# A nanobody against a Lacticaseibacillus helix-turn-helix protein

An arginine on one helix of the target offers a binder both a positive charge to pair with and a hydrocarbon stem to lean on. The target is an HTH cro/C1-type domain-containing protein from Lacticaseibacillus. Every structure and change in binding described here is computed, not measured.

Target sequence: MLQRAAKDVKVSIKNRLNERGMTQREIGKMLGISAQQMSRAVAGASGPRDIEIREQIYKILGMDEKEV

Starting nanobody: QVQLVESGGGSVQAGGSLRLSCVASGDISSINTMGWFRQAPGKEREGVAALNVYVGITYYADSVKGRFTVSLDNAKNTVYLQMNSLKPEDTALYYCAAKSFGLVGDLLPGEFGYWGQGTQVTVSA

Backbone model:
Amino acid sequence: MLQRAAKDVKVSIKNRLNERGMTQREIGKMLGISAQQMSRAVAGASGPRDIEIREQIYKILGMDEKEV
Amino acid sequence: QVQLVESGGGSVQAGGSLRLSCVASGDISSINTMGWFRQAPGKEREGVAALNVYVGITYYADSVKGRFTVSLDNAKNTVYLQMNSLKPEDTALYYCAAKSFGLVGDLLPGEFGYWGQGTQVTVSA
Repeated sequence: MLQRAAKDVKVSIKNRLNERGMTQREIGKMLGISAQQMSRAVAGASGPRDIEIREQIYKILGMDEKEV
Repeated sequence: QVQLVESGGGSVQAGGSLRLSCVASGDISSINTMGWFRQAPGKEREGVAALNVYVGITYYADSVKGRFTVSLDNAKNTVYLQMNSLKPEDTALYYCAAKSFGLVGDLLPGEFGYWGQGTQVTVSA
């Protein structure tokens, strides 16, 4: 379940990035995090830090966590 | 180099409101987050609220959530802290602070590299 949910998270975020013409790197710089932190959050990692970062990615991209 | 100058502190009765201002100058293009800390006598400095200046995401300490609002005026390079429904426990020296890295919700003093001199807020019962 977590692994399948993580796949859905990654696809959804990458699709929205493409729709908005944005890159992971740009979002990471705006948030002030490392490329590794950004990559972990996009991949659906489940640590408290990863979840915090992903929620902010959702806000930037206009995504609702319930829809992902 | 970034300079931060606070204003707007003062004395007010419980239930009142104050609006703090922080004007940023210098190399401000390197700043990703501006925020507010406070320190009451005998207590450690604590984070109050912060705003990511690129994306507008905000964070509030639980003790002020719903009562305080942080906002940014990009044209004036000024961050505001609107403080409503003030309580005596909000009495403290309030500091504007800025950082170049880290999440907006990481309200740790050690992450902030630039600080103002502070403005006093006193709330009477």

The binder's CDR3 loop meets that arginine, Arg49, along with the target's Gly32, Ile33, Glu52 and Ile53. CDR2 covers the target's Met30, Gln56, Lys59 and Ile60. Each candidate is made from, and compared with, the best design so far, called the incumbent.

## Around the target's Met30 and Ile33

The first candidate has tyrosine in place of Val55 and lysine in place of Leu103. The predicted verdict is greatly reduced binding. Val55 rests on the target's Met30 and Ile60, and Leu103 on its Ile33, Arg49, Glu52 and Ile53. The variant has no reliable pose, and either added bulk or added charge could be responsible.

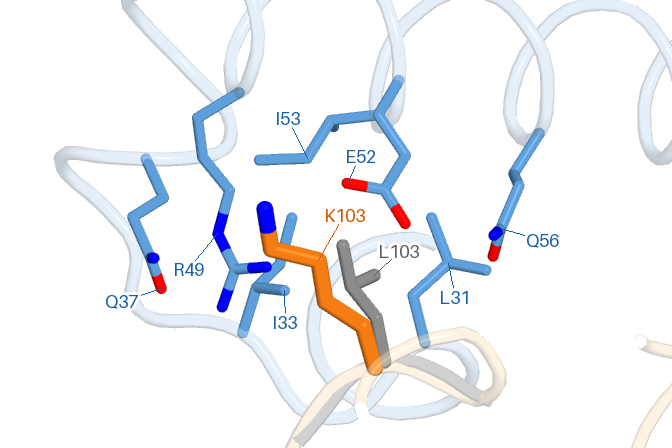
Lysine in place of Leu103, overlaid on the incumbent's pose near target Ile33 and Arg49, with the old side chain gray, the new orange and target residues blue. Dashes in these pictures mark polar contacts in a single prediction; some don't hold up in repeat predictions, and the text doesn't count them.

With leucine in place of Asn32 and serine in place of Tyr54, the binder is predicted to associate more readily. Binder position 32 still only grazes the target's Met30 to Gly32, now also brushing Lys29, while serine gives up tyrosine's packing on Met30. These contacts do not explain the gain. Both replacements pass into the new incumbent.

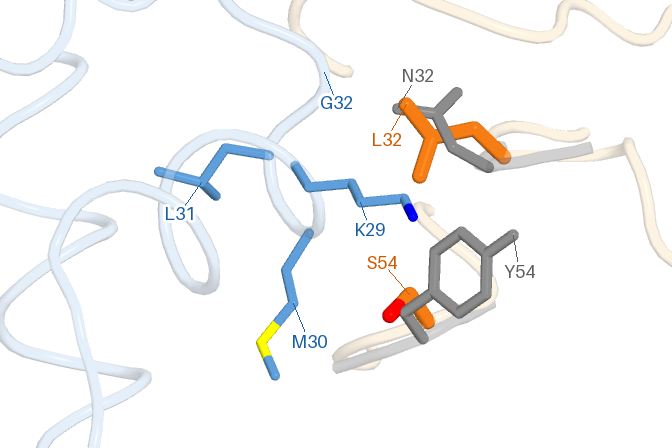
Leucine in place of Asn32 and serine in place of Tyr54, beside target Lys29 to Gly32.

Versus the incumbent, a candidate with glutamine in place of Leu32 and alanine in place of Gly105 is modelled to bind far worse. Both original residues touch the target only lightly, Gly105 at its Glu52, yet the variant cannot be placed with confidence. The cause is unclear.

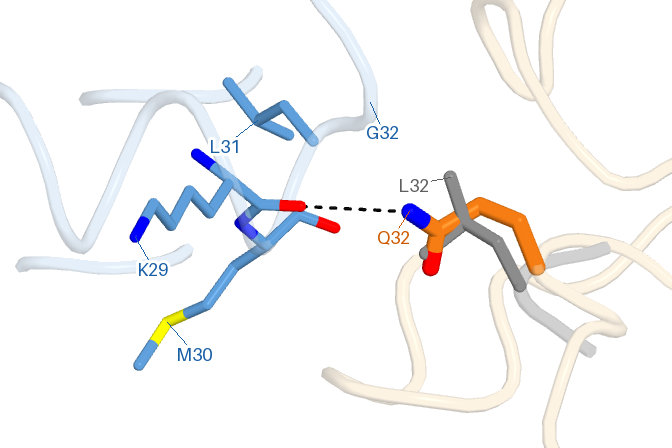
Glutamine in place of Leu32, beside target Lys29 to Gly32.

Should the binder carry phenylalanine in place of Leu32 alone, its affinity is expected to fall steeply. Leucine skims the target's Lys29 to Gly32, and phenylalanine yields no dependable pose. Perhaps the ring crowds the binder's neighbouring loops.

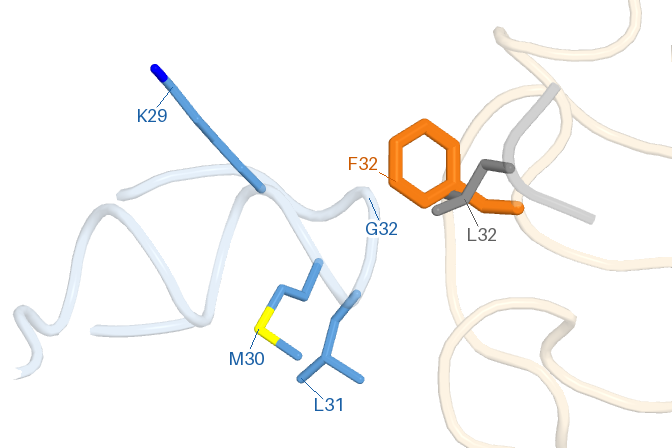
Phenylalanine in place of Leu32, beside target Lys29 to Gly32.

## CDR3 and the helix bearing Arg49

For the candidate with asparagine in place of Gly105, predicted affinity stays about level. A glancing contact with the target's Glu52 becomes hydrogen bonding to Glu52 and Gln56. Such bonds may only repay the cost of displacing water. The incumbent keeps glycine.

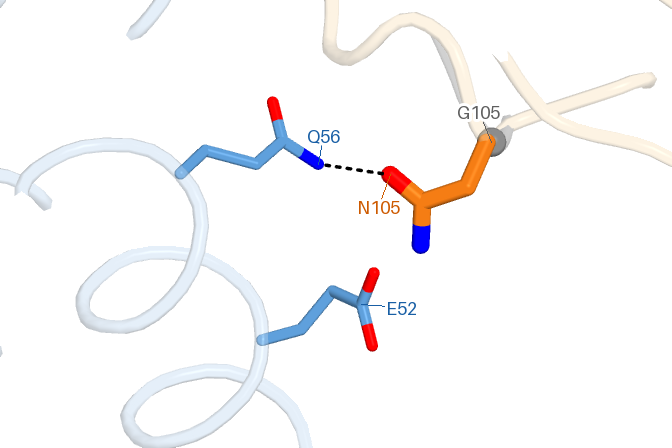
Asparagine in place of Gly105, near target Glu52 and Gln56.

With lysine in place of Leu103 and tyrosine in place of Asp106, computed binding falls sharply. The pair removes both leucine's nonpolar packing and aspartate's salt bridge to the target's Arg49, and no convincing complex emerges. The two costs cannot be separated.

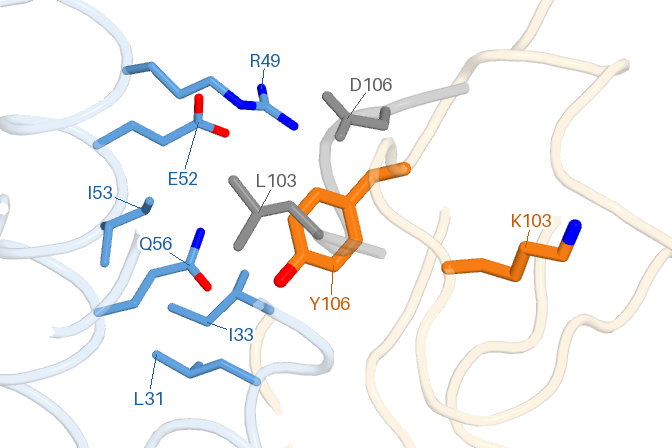
Lysine in place of Leu103 and tyrosine in place of Asp106, overlaid on the incumbent's pose near target Arg49 and Glu52.

The predicted verdict on lysine in place of Gly102 with phenylalanine in place of Leu103 is much weaker binding. Gly102 makes a backbone-to-backbone hydrogen bond with the target's Gly32. A side chain there might obstruct that close approach, or the ring might overfill leucine's space, but the variant's pose is too uncertain to tell.

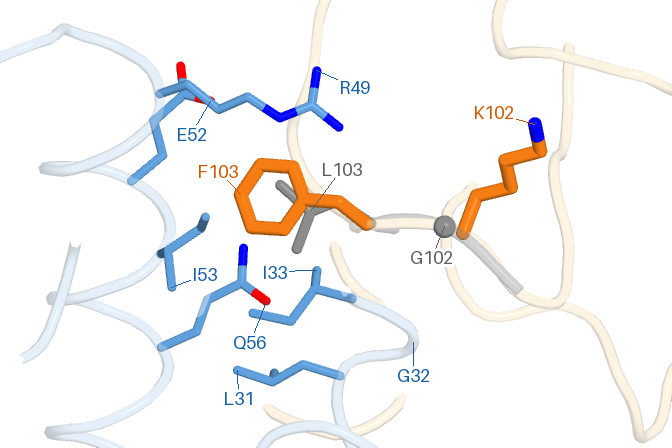
Lysine in place of Gly102 and phenylalanine in place of Leu103, near target Gly32, Ile33 and Ile53.

## CDR2 beside the target's Gln56

Given phenylalanine in place of Ile57, the binder is predicted to associate far more readily. Isoleucine lies against the target's Gln56 and Lys59. Phenylalanine keeps both and also reaches Leu31 and Ile60, plausibly burying a nonpolar patch between two helices. Elsewhere, the binder's Phe101 gains contact with the target's Ser34. This candidate becomes the incumbent.

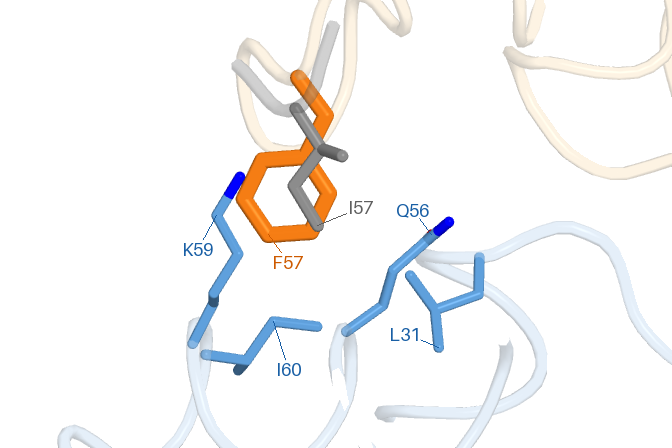
Phenylalanine in place of Ile57, among target Leu31, Gln56, Lys59 and Ile60.

## From the target's Met30 across to Ile53

Versus this incumbent, a candidate with proline in place of both Leu32 and Leu103 is predicted to bind far worse. The light contacts of Leu32 and the packing of Leu103 give way to an unresolved pose. Proline restricts the backbone and could distort either loop.

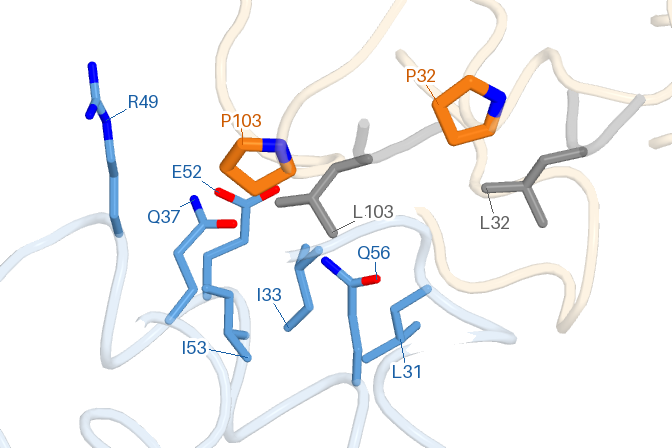
Proline in place of Leu32 and Leu103, with target Leu31, Ile33 and Arg49.

Should the binder carry isoleucine in place of Leu103, its modelled affinity drops heavily. Isoleucine holds on to the target's Glu52 and Ile53 but loses Ile33 and Arg49. These side chains are equal in size and both nonpolar, so shape is the likely issue: branching nearer the backbone, isoleucine seems unable to span the site.

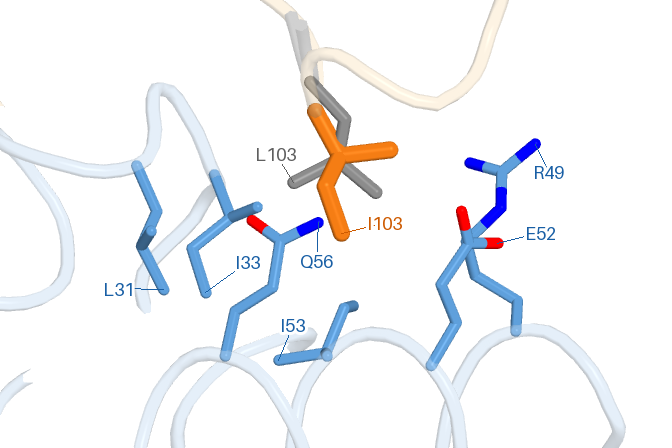
Isoleucine in place of Leu103, among target Ile33, Arg49, Glu52 and Ile53.

For the candidate with leucine in place of Phe101 and glutamate in place of Gly102, predicted affinity plunges. Phe101 lies along the target's Gly32, Ile33 and Ser34, next to the backbone bond made by Gly102. No trustworthy pose remains, and either replacement might loosen the hold on this target loop.

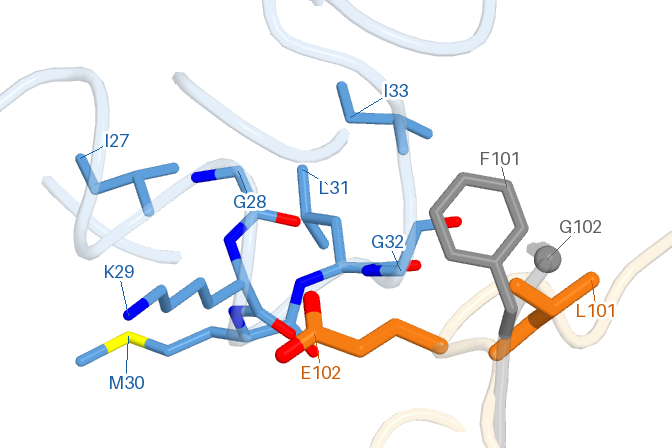
Leucine in place of Phe101 and glutamate in place of Gly102, overlaid on the incumbent's pose near target Ile27 to Ile33.

With histidine in place of Asn52, computed binding falls a long way. The binder's asparagine hydrogen-bonds to the backbone of the target's Met30, whereas the variant finds no settled position. The bulkier ring probably cannot reproduce that bond's geometry.

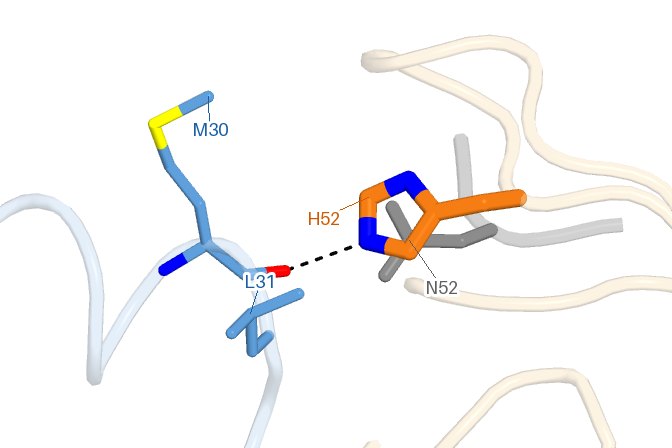
Histidine in place of Asn52, beside target Met30 and Leu31.

The predicted verdict on leucine in place of Phe57 with glutamate in place of Leu103 is severely reduced binding. The candidate gives up the ring that reaches the target's Leu31 and Ile60, and puts a charge where leucine meets its Ile33 and Ile53. With the pose uncertain, both are suspects.

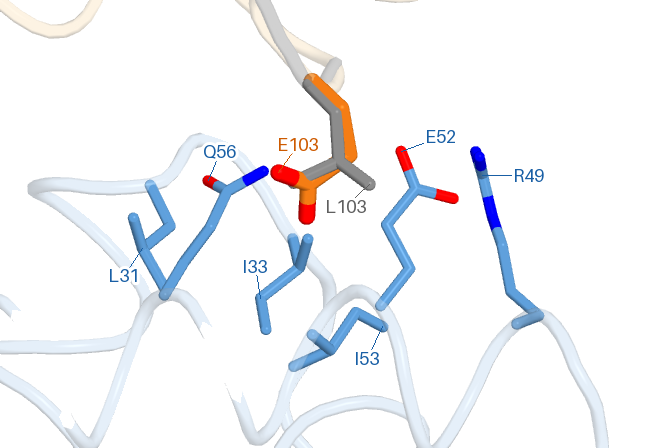
Glutamate in place of Leu103, from the double variant overlaid on the incumbent's pose, near target Ile33 and Ile53.

With only glutamate in place of Leu103, the binder is expected to associate far less readily. Again no reliable pose appears, so this replacement is damaging even with Phe57 intact. The target's Arg49 might seem a natural partner, but a carboxylate would probably be partly buried among its isoleucines and repelled by its Glu52.

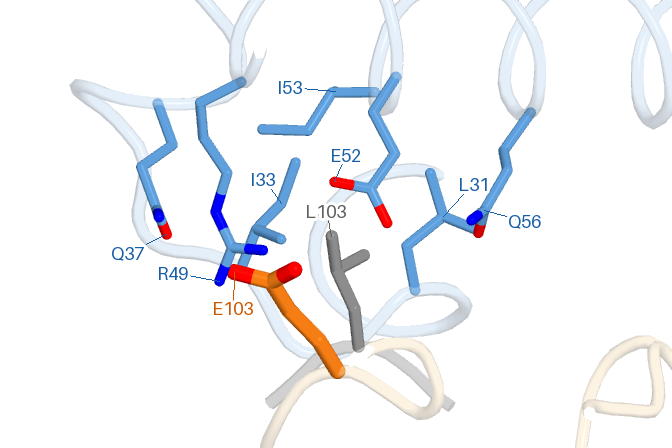
Glutamate in place of Leu103, overlaid on the incumbent's pose near target Arg49 and Glu52.

Versus the incumbent, a candidate with glutamine in place of Ser54 and proline in place of Leu103 is computed to bind far worse. Glutamine, like serine, hardly meets the target's Met30, while proline retains only Ile33 of leucine's partners. The binder's Val55 and Phe101 also lose the target's Ile60 and Ser34, respectively, suggesting a wider shift. Its Asp106 escapes the like charge of the target's Glu52, evidently without making up the loss.

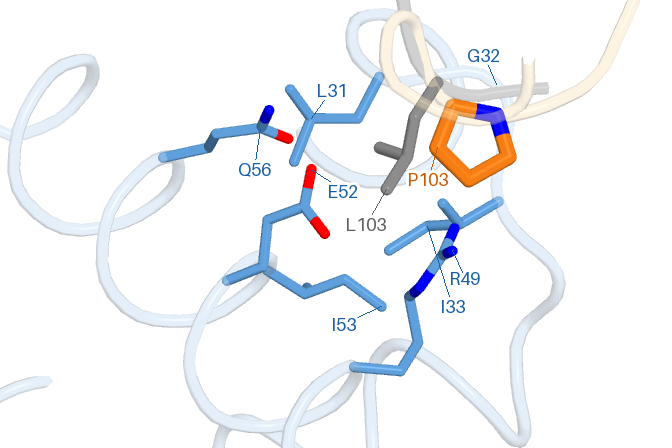
Proline in place of Leu103, near target Ile33, Arg49, Glu52 and Ile53.

Should the binder carry arginine in place of Leu103, its affinity is predicted to fall drastically. Leucine's snug fit gives way to a poorly defined complex. Any attraction to the target's Glu52 is presumably outweighed by forcing a long, charged side chain beside its Arg49, Ile33 and Ile53.

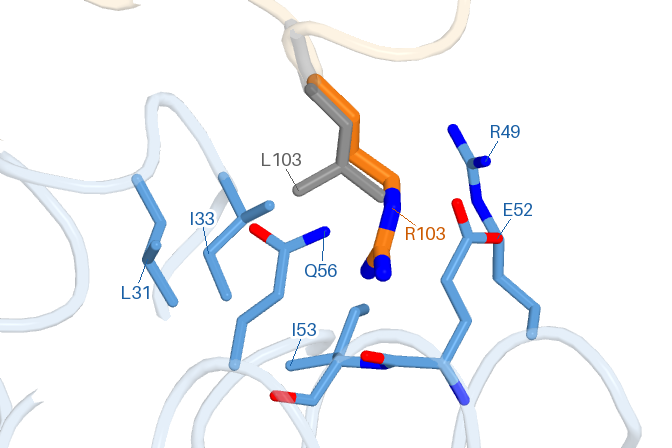
Arginine in place of Leu103, overlaid on the incumbent's pose near target Ile33, Arg49 and Glu52.

## The whole interface

The best design has leucine in place of Asn32, serine in place of Tyr54 and phenylalanine in place of Ile57. It is predicted to bind far better than the start, with moderate confidence in the modelled interface.

Final sequence: QVQLVESGGGSVQAGGSLRLSCVASGDISSILTMGWFRQAPGKEREGVAALNVSVGFTYYADSVKGRFTVSLDNAKNTVYLQMNSLKPEDTALYYCAAKSFGLVGDLLPGEFGYWGQGTQVTVSA

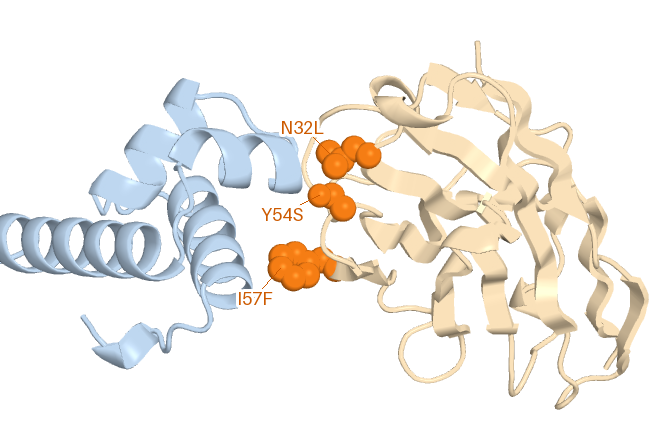
The final complex, with the target pale blue, the binder pale orange and the side chains that differ from the start as orange spheres.

In CDR2, the predictions favor an aromatic ring at binder position 57, reaching the target's Leu31 and Ile60. Alongside it, Val55 supplies nonpolar packing and Asn52 a compact amide that bonds to the target's Met30 backbone.

In CDR3, they favor leucine at 103, spanning the target's Ile33, Arg49, Glu52 and Ile53. Phe101 and Gly102 against the target's loop, and Asp106 paired with its Arg49, also appear worth keeping, though each is replaced only in combination. At the binder's rim, Leu32 and Ser54 are favored as a pair, while extra hydrogen bonds from position 105 bring no clear gain.

The predictions argue against charge or early branching at binder position 103, histidine at 52 and phenylalanine at 32. Proline at 103 also looks risky, although it is never tried alone.